# Swaps in a minibinder against DprA

The target is the DNA protecting protein DprA from Candidatus Woesebacteria, possibly a single domain of it.

Target sequence: MTEREYLALLYSFILFGPVRINLLTSYFKSSKNVWKASGQELLKLGLRPDTVEKFNRYRNKIDPINYFKRLKSNSVHFVTYLDKRYPKNLKNLDDAPCVLYLKGKLKKSDENAIAIVGARKMTAYGKEVTTKFAGELAGLGITIISGLARGVDTKAHNTVLEVGGRTIAVLAGGLDNIYPPENSSLAKNIVDSGGVLLSEYPLGYPSYRGNFVNRNRIISGLSKAVLVIEGEKRSGTLLTASHAANQGRQVFAVPGPISSPTSGAPLFLIQNGAKAVTCTKDILEELDF

Starting binder: MRKLRIKFTKEELIELIDFLYDEVEKNDDNVDLFNINVSIEKLPEDPEDGKEYYYFDIGSGKRKTARDNISKKEALEILKELKEELEK

Nothing here is measured in a lab: both the structures and the effect of each swap are computed predictions.

## E to W at position 12, V to W at 31, D to Y at 68

Predicted binding is greatly reduced. In the binder's first helix, W12 packs against the target but gives up a salt bridge to its K233, while loop residue W31 adds contact with target Y205. Y68, also in a loop, loses the aspartate's hydrogen bonds to the target backbone at V19 and R20. Extra aromatic packing apparently cannot replace these polar contacts.

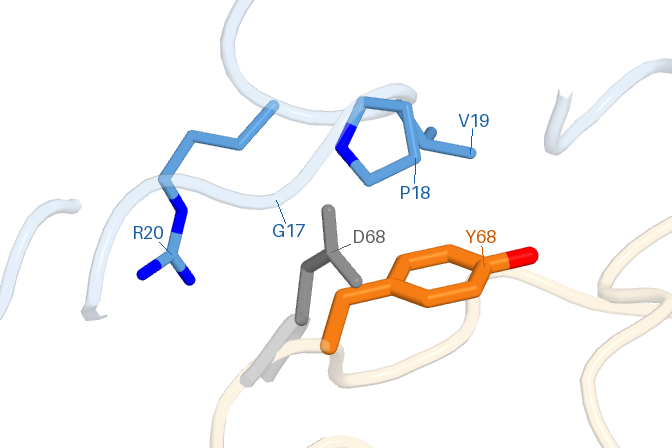
D to Y at position 68, with the old side chain gray, the new one orange and target G17, P18, V19 and R20 blue. In every panel, a dashed line is a polar contact in that particular model; the text counts only contacts that most of the models share.

## K to D at position 3, F to R at 19

This variant underperforms badly in silico. Binder K3 has no stable contact to lose, but helical F19 normally lies across target R234, S235, G236 and L239. Arginine there could sacrifice packing and repel R234, though the variant's pose is too uncertain to tell.

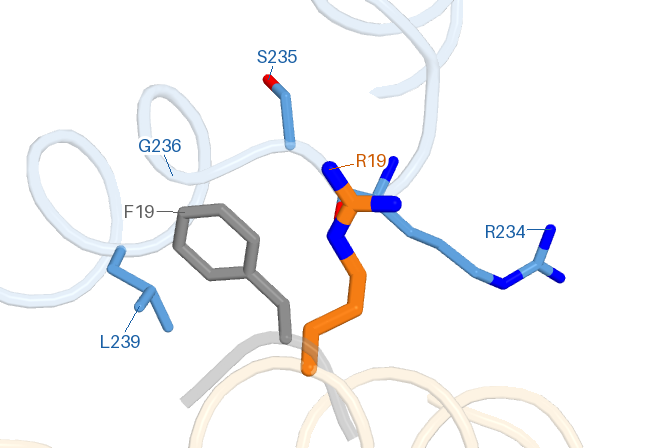
F to R at position 19, with target R234, S235, G236 and L239.

## L to G at position 33, V to A at 38, I to L at 58

Predicted binding is improved, and this variant becomes the parent sequence. G33 sheds most of the packing against target I14 and Y205, while its loop neighbor D32 gains a backbone hydrogen bond to Y205, perhaps because glycine lets the loop settle. In the binder's strands, A38 makes no lasting contact and L58 still meets target L239 and H243. No single swap can be credited.

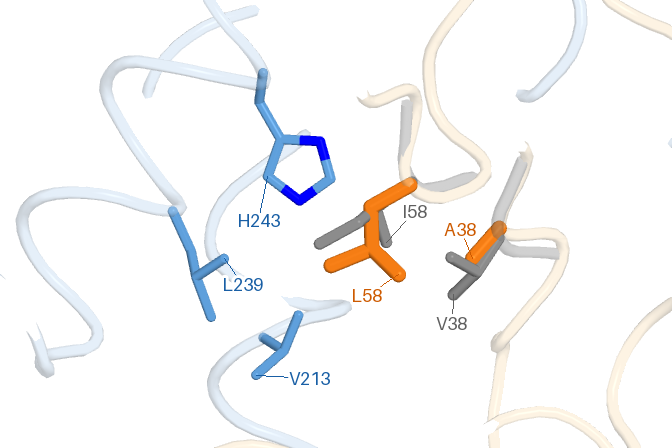
I to L at position 58 and V to A at 38, with target V213, L239 and H243.

## E to N at position 15, D to S at 68

Predicted binding is weaker than for the new parent sequence. Binder position 15 only grazes target R234 either way. The likelier cause is S68, which loses the hydrogen bonds to target V19 and R20.

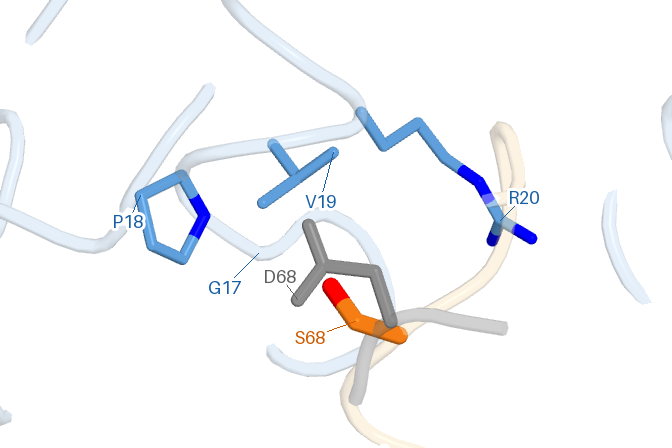
D to S at position 68, beside target G17 through R20.

## R to Y at position 2, L to V at 16, E to R at 23

The predicted effect is negative. Binder Y2 loses a backbone hydrogen bond to target Q250, and the shorter V16 hardly reaches target L239. Further along the helix, R23 replaces a salt bridge to target R209 with positive charge near both R209 and R120. Any of these could contribute.

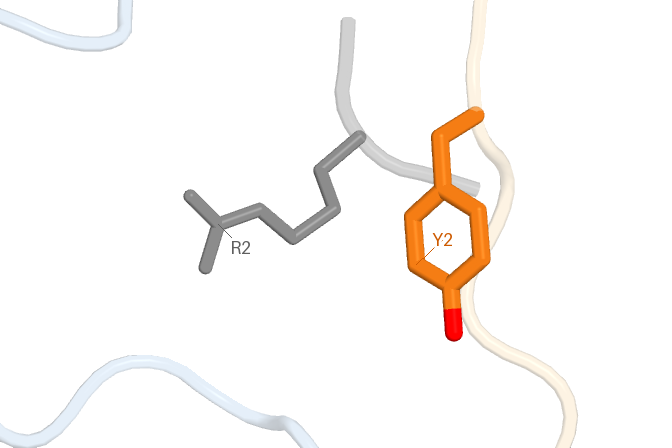
R to Y at position 2, with the old binder overlaid on the new pose.

## G to T at position 33, F to D at 56

These swaps are predicted to diminish binding sharply. T33 packs against target I14 and Y205 and hydrogen bonds to the latter, but binder D32 loses its own bond to Y205. Strand residue D56 gains a hydrogen bond to target S242. Constraining the loop or trading an aromatic ring for a charge may outweigh the new bonds.

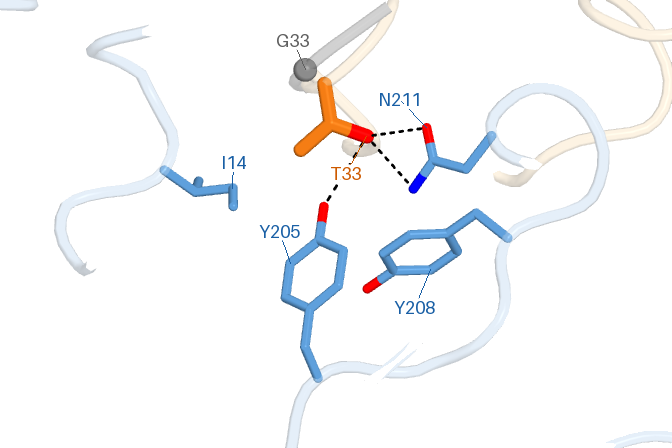
G to T at position 33, with target I14, Y205, Y208 and N211.

## E to Y at position 15, E to D at 23, L to F at 58

Predicted binding is essentially unchanged, so the parent sequence stays. Y15 rests against target R234, while D23 exchanges the salt bridge to target R209 for contact with G210. F58 leaves target L239, keeps H243 and adds a backbone hydrogen bond to N246. Gains and losses may cancel.

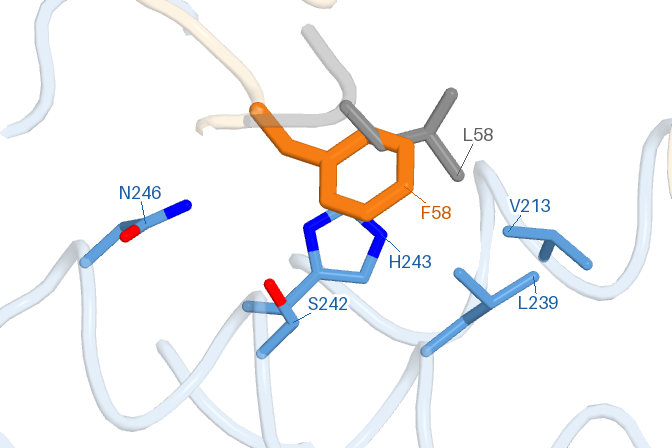
L to F at position 58, with target V213, L239, S242, H243 and N246.

## F to V at position 19, F to M at 34

The pair underperforms in silico. Binder V19 retains target R234 but loses S235, G236 and L239, whereas loop position 34 makes only glancing contact either way. This suggests that position 19 needs a broad side chain.

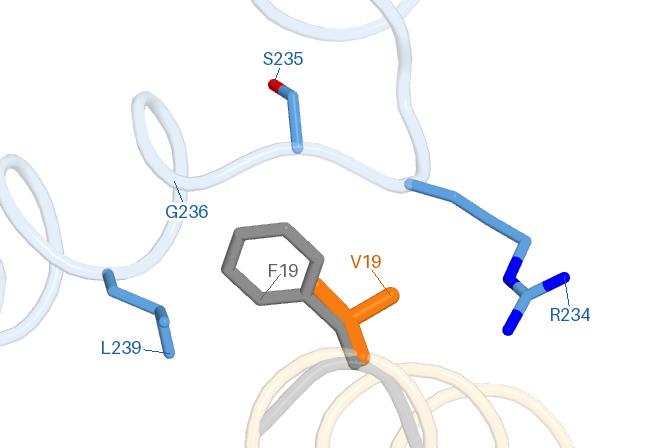
F to V at position 19, with target R234, S235, G236 and L239.

## D to W at position 32, F to Q at 34

Predicted binding is much weaker. W32 spreads over target I14, L15 and Y205, and Q34 hydrogen bonds to the backbone of target G210. However, the salt bridge from D32 to target K54 disappears, and tryptophan may be too bulky for this loop.

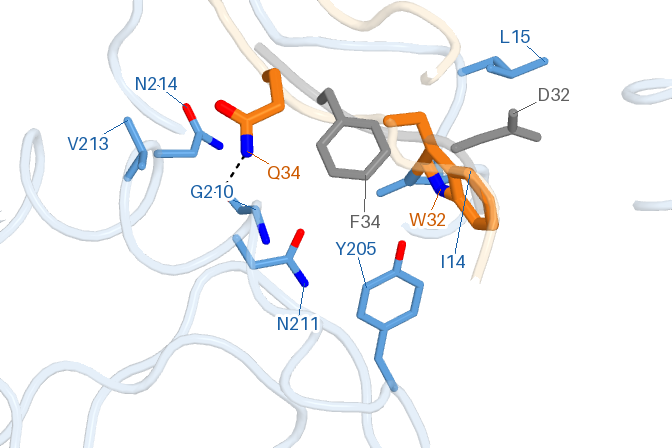
D to W at position 32 and F to Q at 34, with target residues including I14, L15, Y205 and G210.

## K to E at position 26, I to V at 70

These swaps are predicted to boost binding, and both enter the parent sequence. In the binder's first helix, K26 holds a positive charge beside target R209, and E26 turns that pairing into a salt bridge. Loop position 70 just brushes target L15 before and after, making the charge reversal the likelier cause, although it is not tested alone.

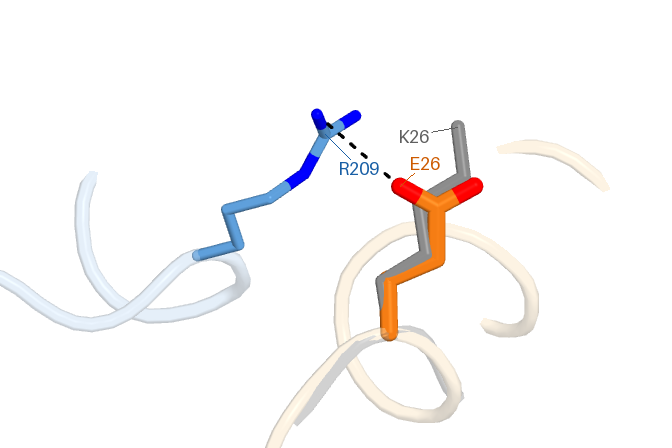
K to E at position 26, beside target R209.

## D to E at position 22, N to F at 27, N to I at 69

The predicted effect is strongly negative. Helical E22 gains a salt bridge to target R234, but two binder loops lose hydrogen bonds to the target backbone: position 27 to R209 and position 69 to I14. The nonpolar replacements still pack, yet cannot bond as an asparagine amide does, which may explain the drop.

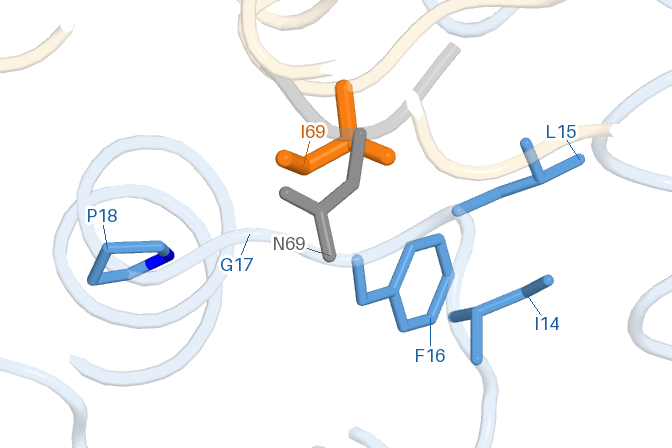
N to I at position 69, with target I14 through P18.

## R to F at position 2, L to R at 16, N to Y at 27

Predicted binding is far weaker. Binder F2 loses the arginine's contacts with target N246 and G248. R16 hydrogen bonds to the target backbone at K233 and S235 but leaves L238, and Y27 bonds to the backbone of target Y208 through G210. Placing a charge against target L239 may cost more than these bonds return.

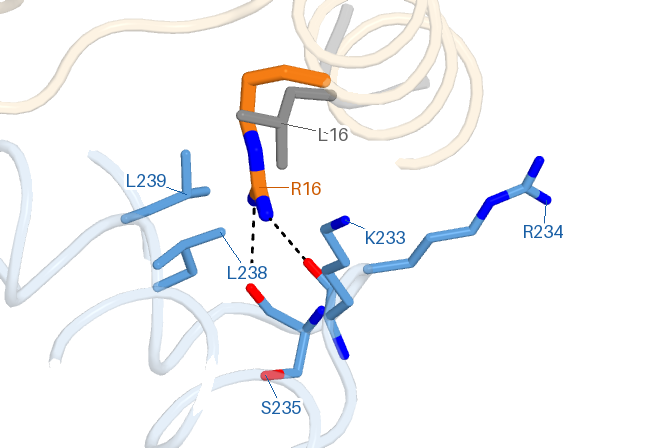
L to R at position 16, with target K233, R234, S235, L238 and L239.

## D to Q at position 22, N to I at 69

This variant is predicted to diminish binding. Q22 gains a hydrogen bond to target R234, while I69 loses the bond to target I14 and packing on F16. Both variants carrying I69 fall behind, suggesting that the asparagine matters, though both also alter position 22.

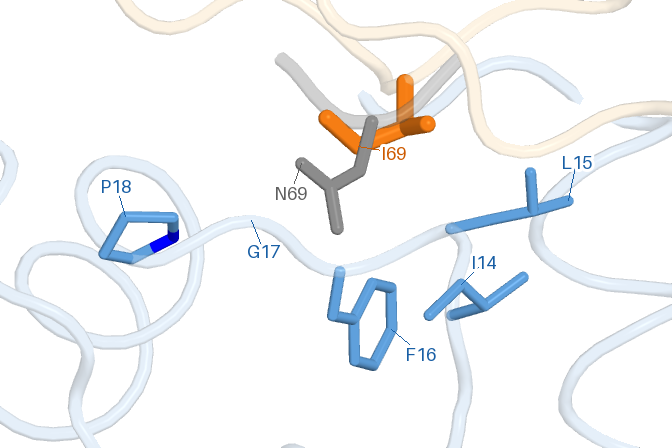
N to I at position 69, beside target I14, L15, F16, G17 and P18.

## D to E at position 57, D to Q at 68, V to I at 70

Predicted binding is reduced. Strand residue E57 and its neighbor F56 both lose hydrogen bonds to target N246, and Q68 loses those to target V19 and R20. I70 still only skims target L15. The longer polar side chains seem to miss the geometry that aspartate provides.

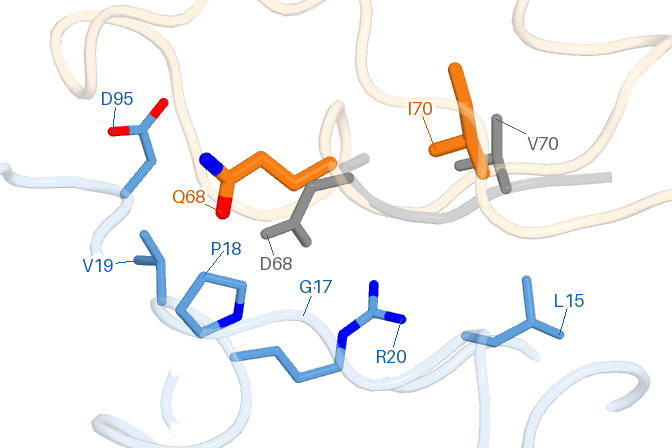
D to Q at position 68 and V to I at 70, with target residues including L15, V19 and R20.

## E to R at position 15, G to N at 59

The predicted effect is about neutral, and neither swap is kept. R15 hardly engages target R234, and loop residue N59 makes closer contact with target D95 without evident benefit. Both positions appear tolerant.

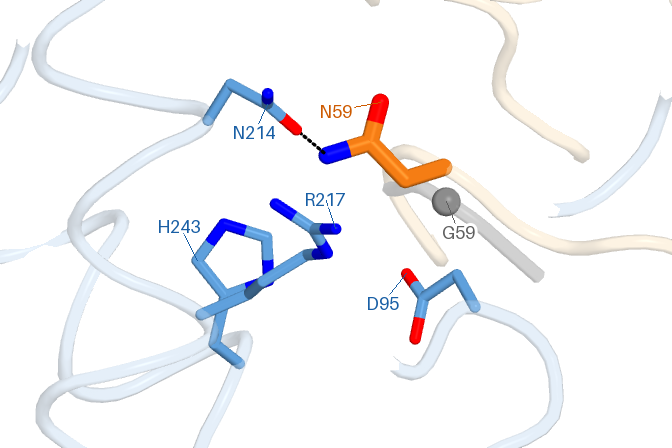
G to N at position 59, with target D95, N214, R217 and H243.

## D to N at position 18, D to G at 57, D to F at 68

In silico, this variant underperforms the parent sequence. Helical N18 merely grazes target R234, and G57 loses the hydrogen bond to target N246. F68 touches target V19 but, like every replacement tried here, lacks the aspartate's bonds to the target backbone, a plausible shared cause.

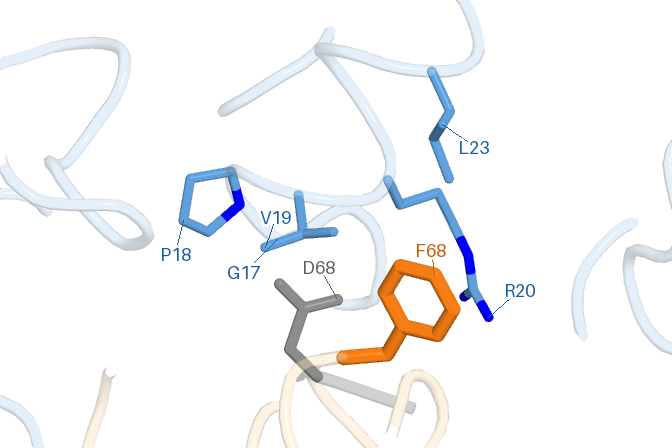
D to F at position 68, with target G17 through R20 and L23.

## R to E at position 2, E to Q at 12, D to T at 32

Predicted binding is weaker. Binder E2 makes no persistent contact. Q12 and T32 keep some packing but lose salt bridges to target K233 and K54, respectively, suggesting that the negative charges contribute.

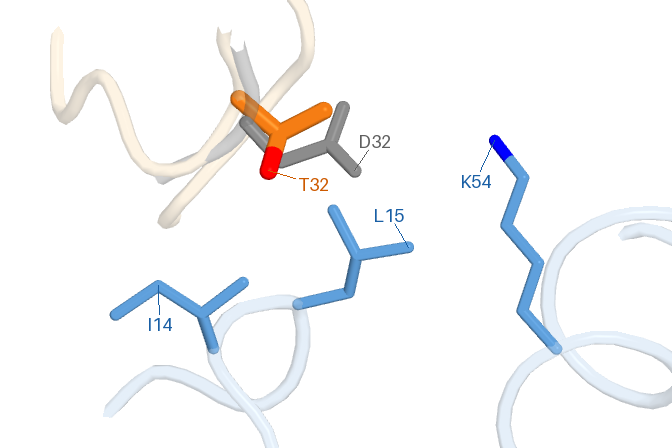
D to T at position 32, with target I14, L15 and K54.

## The final design and what DprA wants

The best design carries G33, A38, L58, E26 and V70. Its predicted binding is much stronger than the starting binder's, and its interface is modelled with confidence.

Final binder: MRKLRIKFTKEELIELIDFLYDEVEENDDNVDGFNINASIEKLPEDPEDGKEYYYFDLGSGKRKTARDNVSKKEALEILKELKEELEK

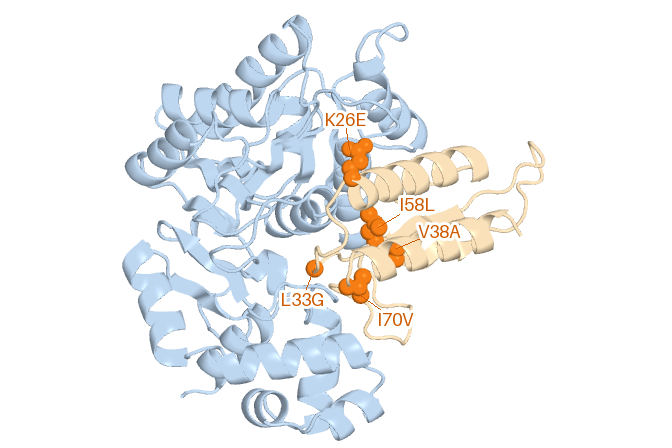
The final complex, with the target pale blue, the binder pale orange and side chains that differ from the start as orange spheres.

The predictions favor hydrophobic side chains around target L239, supplied by binder L16, F19, L20, F56 and L58. Variants that shrink or charge positions 16, 19 or 56 all fare worse. Binder L4, I6 and F8 extend this surface toward target A245 and F268, though they are never varied.

Around that core, the predictions favor acidic residues facing the target's basic ones: binder E12 with K233, D32 with K54, and E23 and E26 with R209, where positive charge is best avoided. They also favor short polar side chains, with binder D57 bonding to target N246, and binder N27, N69 and especially D68 bonding to the target backbone. Glycine appears to suit loop position 33. These preferences are inferred from combined swaps, but they argue against trading well-placed loop hydrogen bonds for bulk.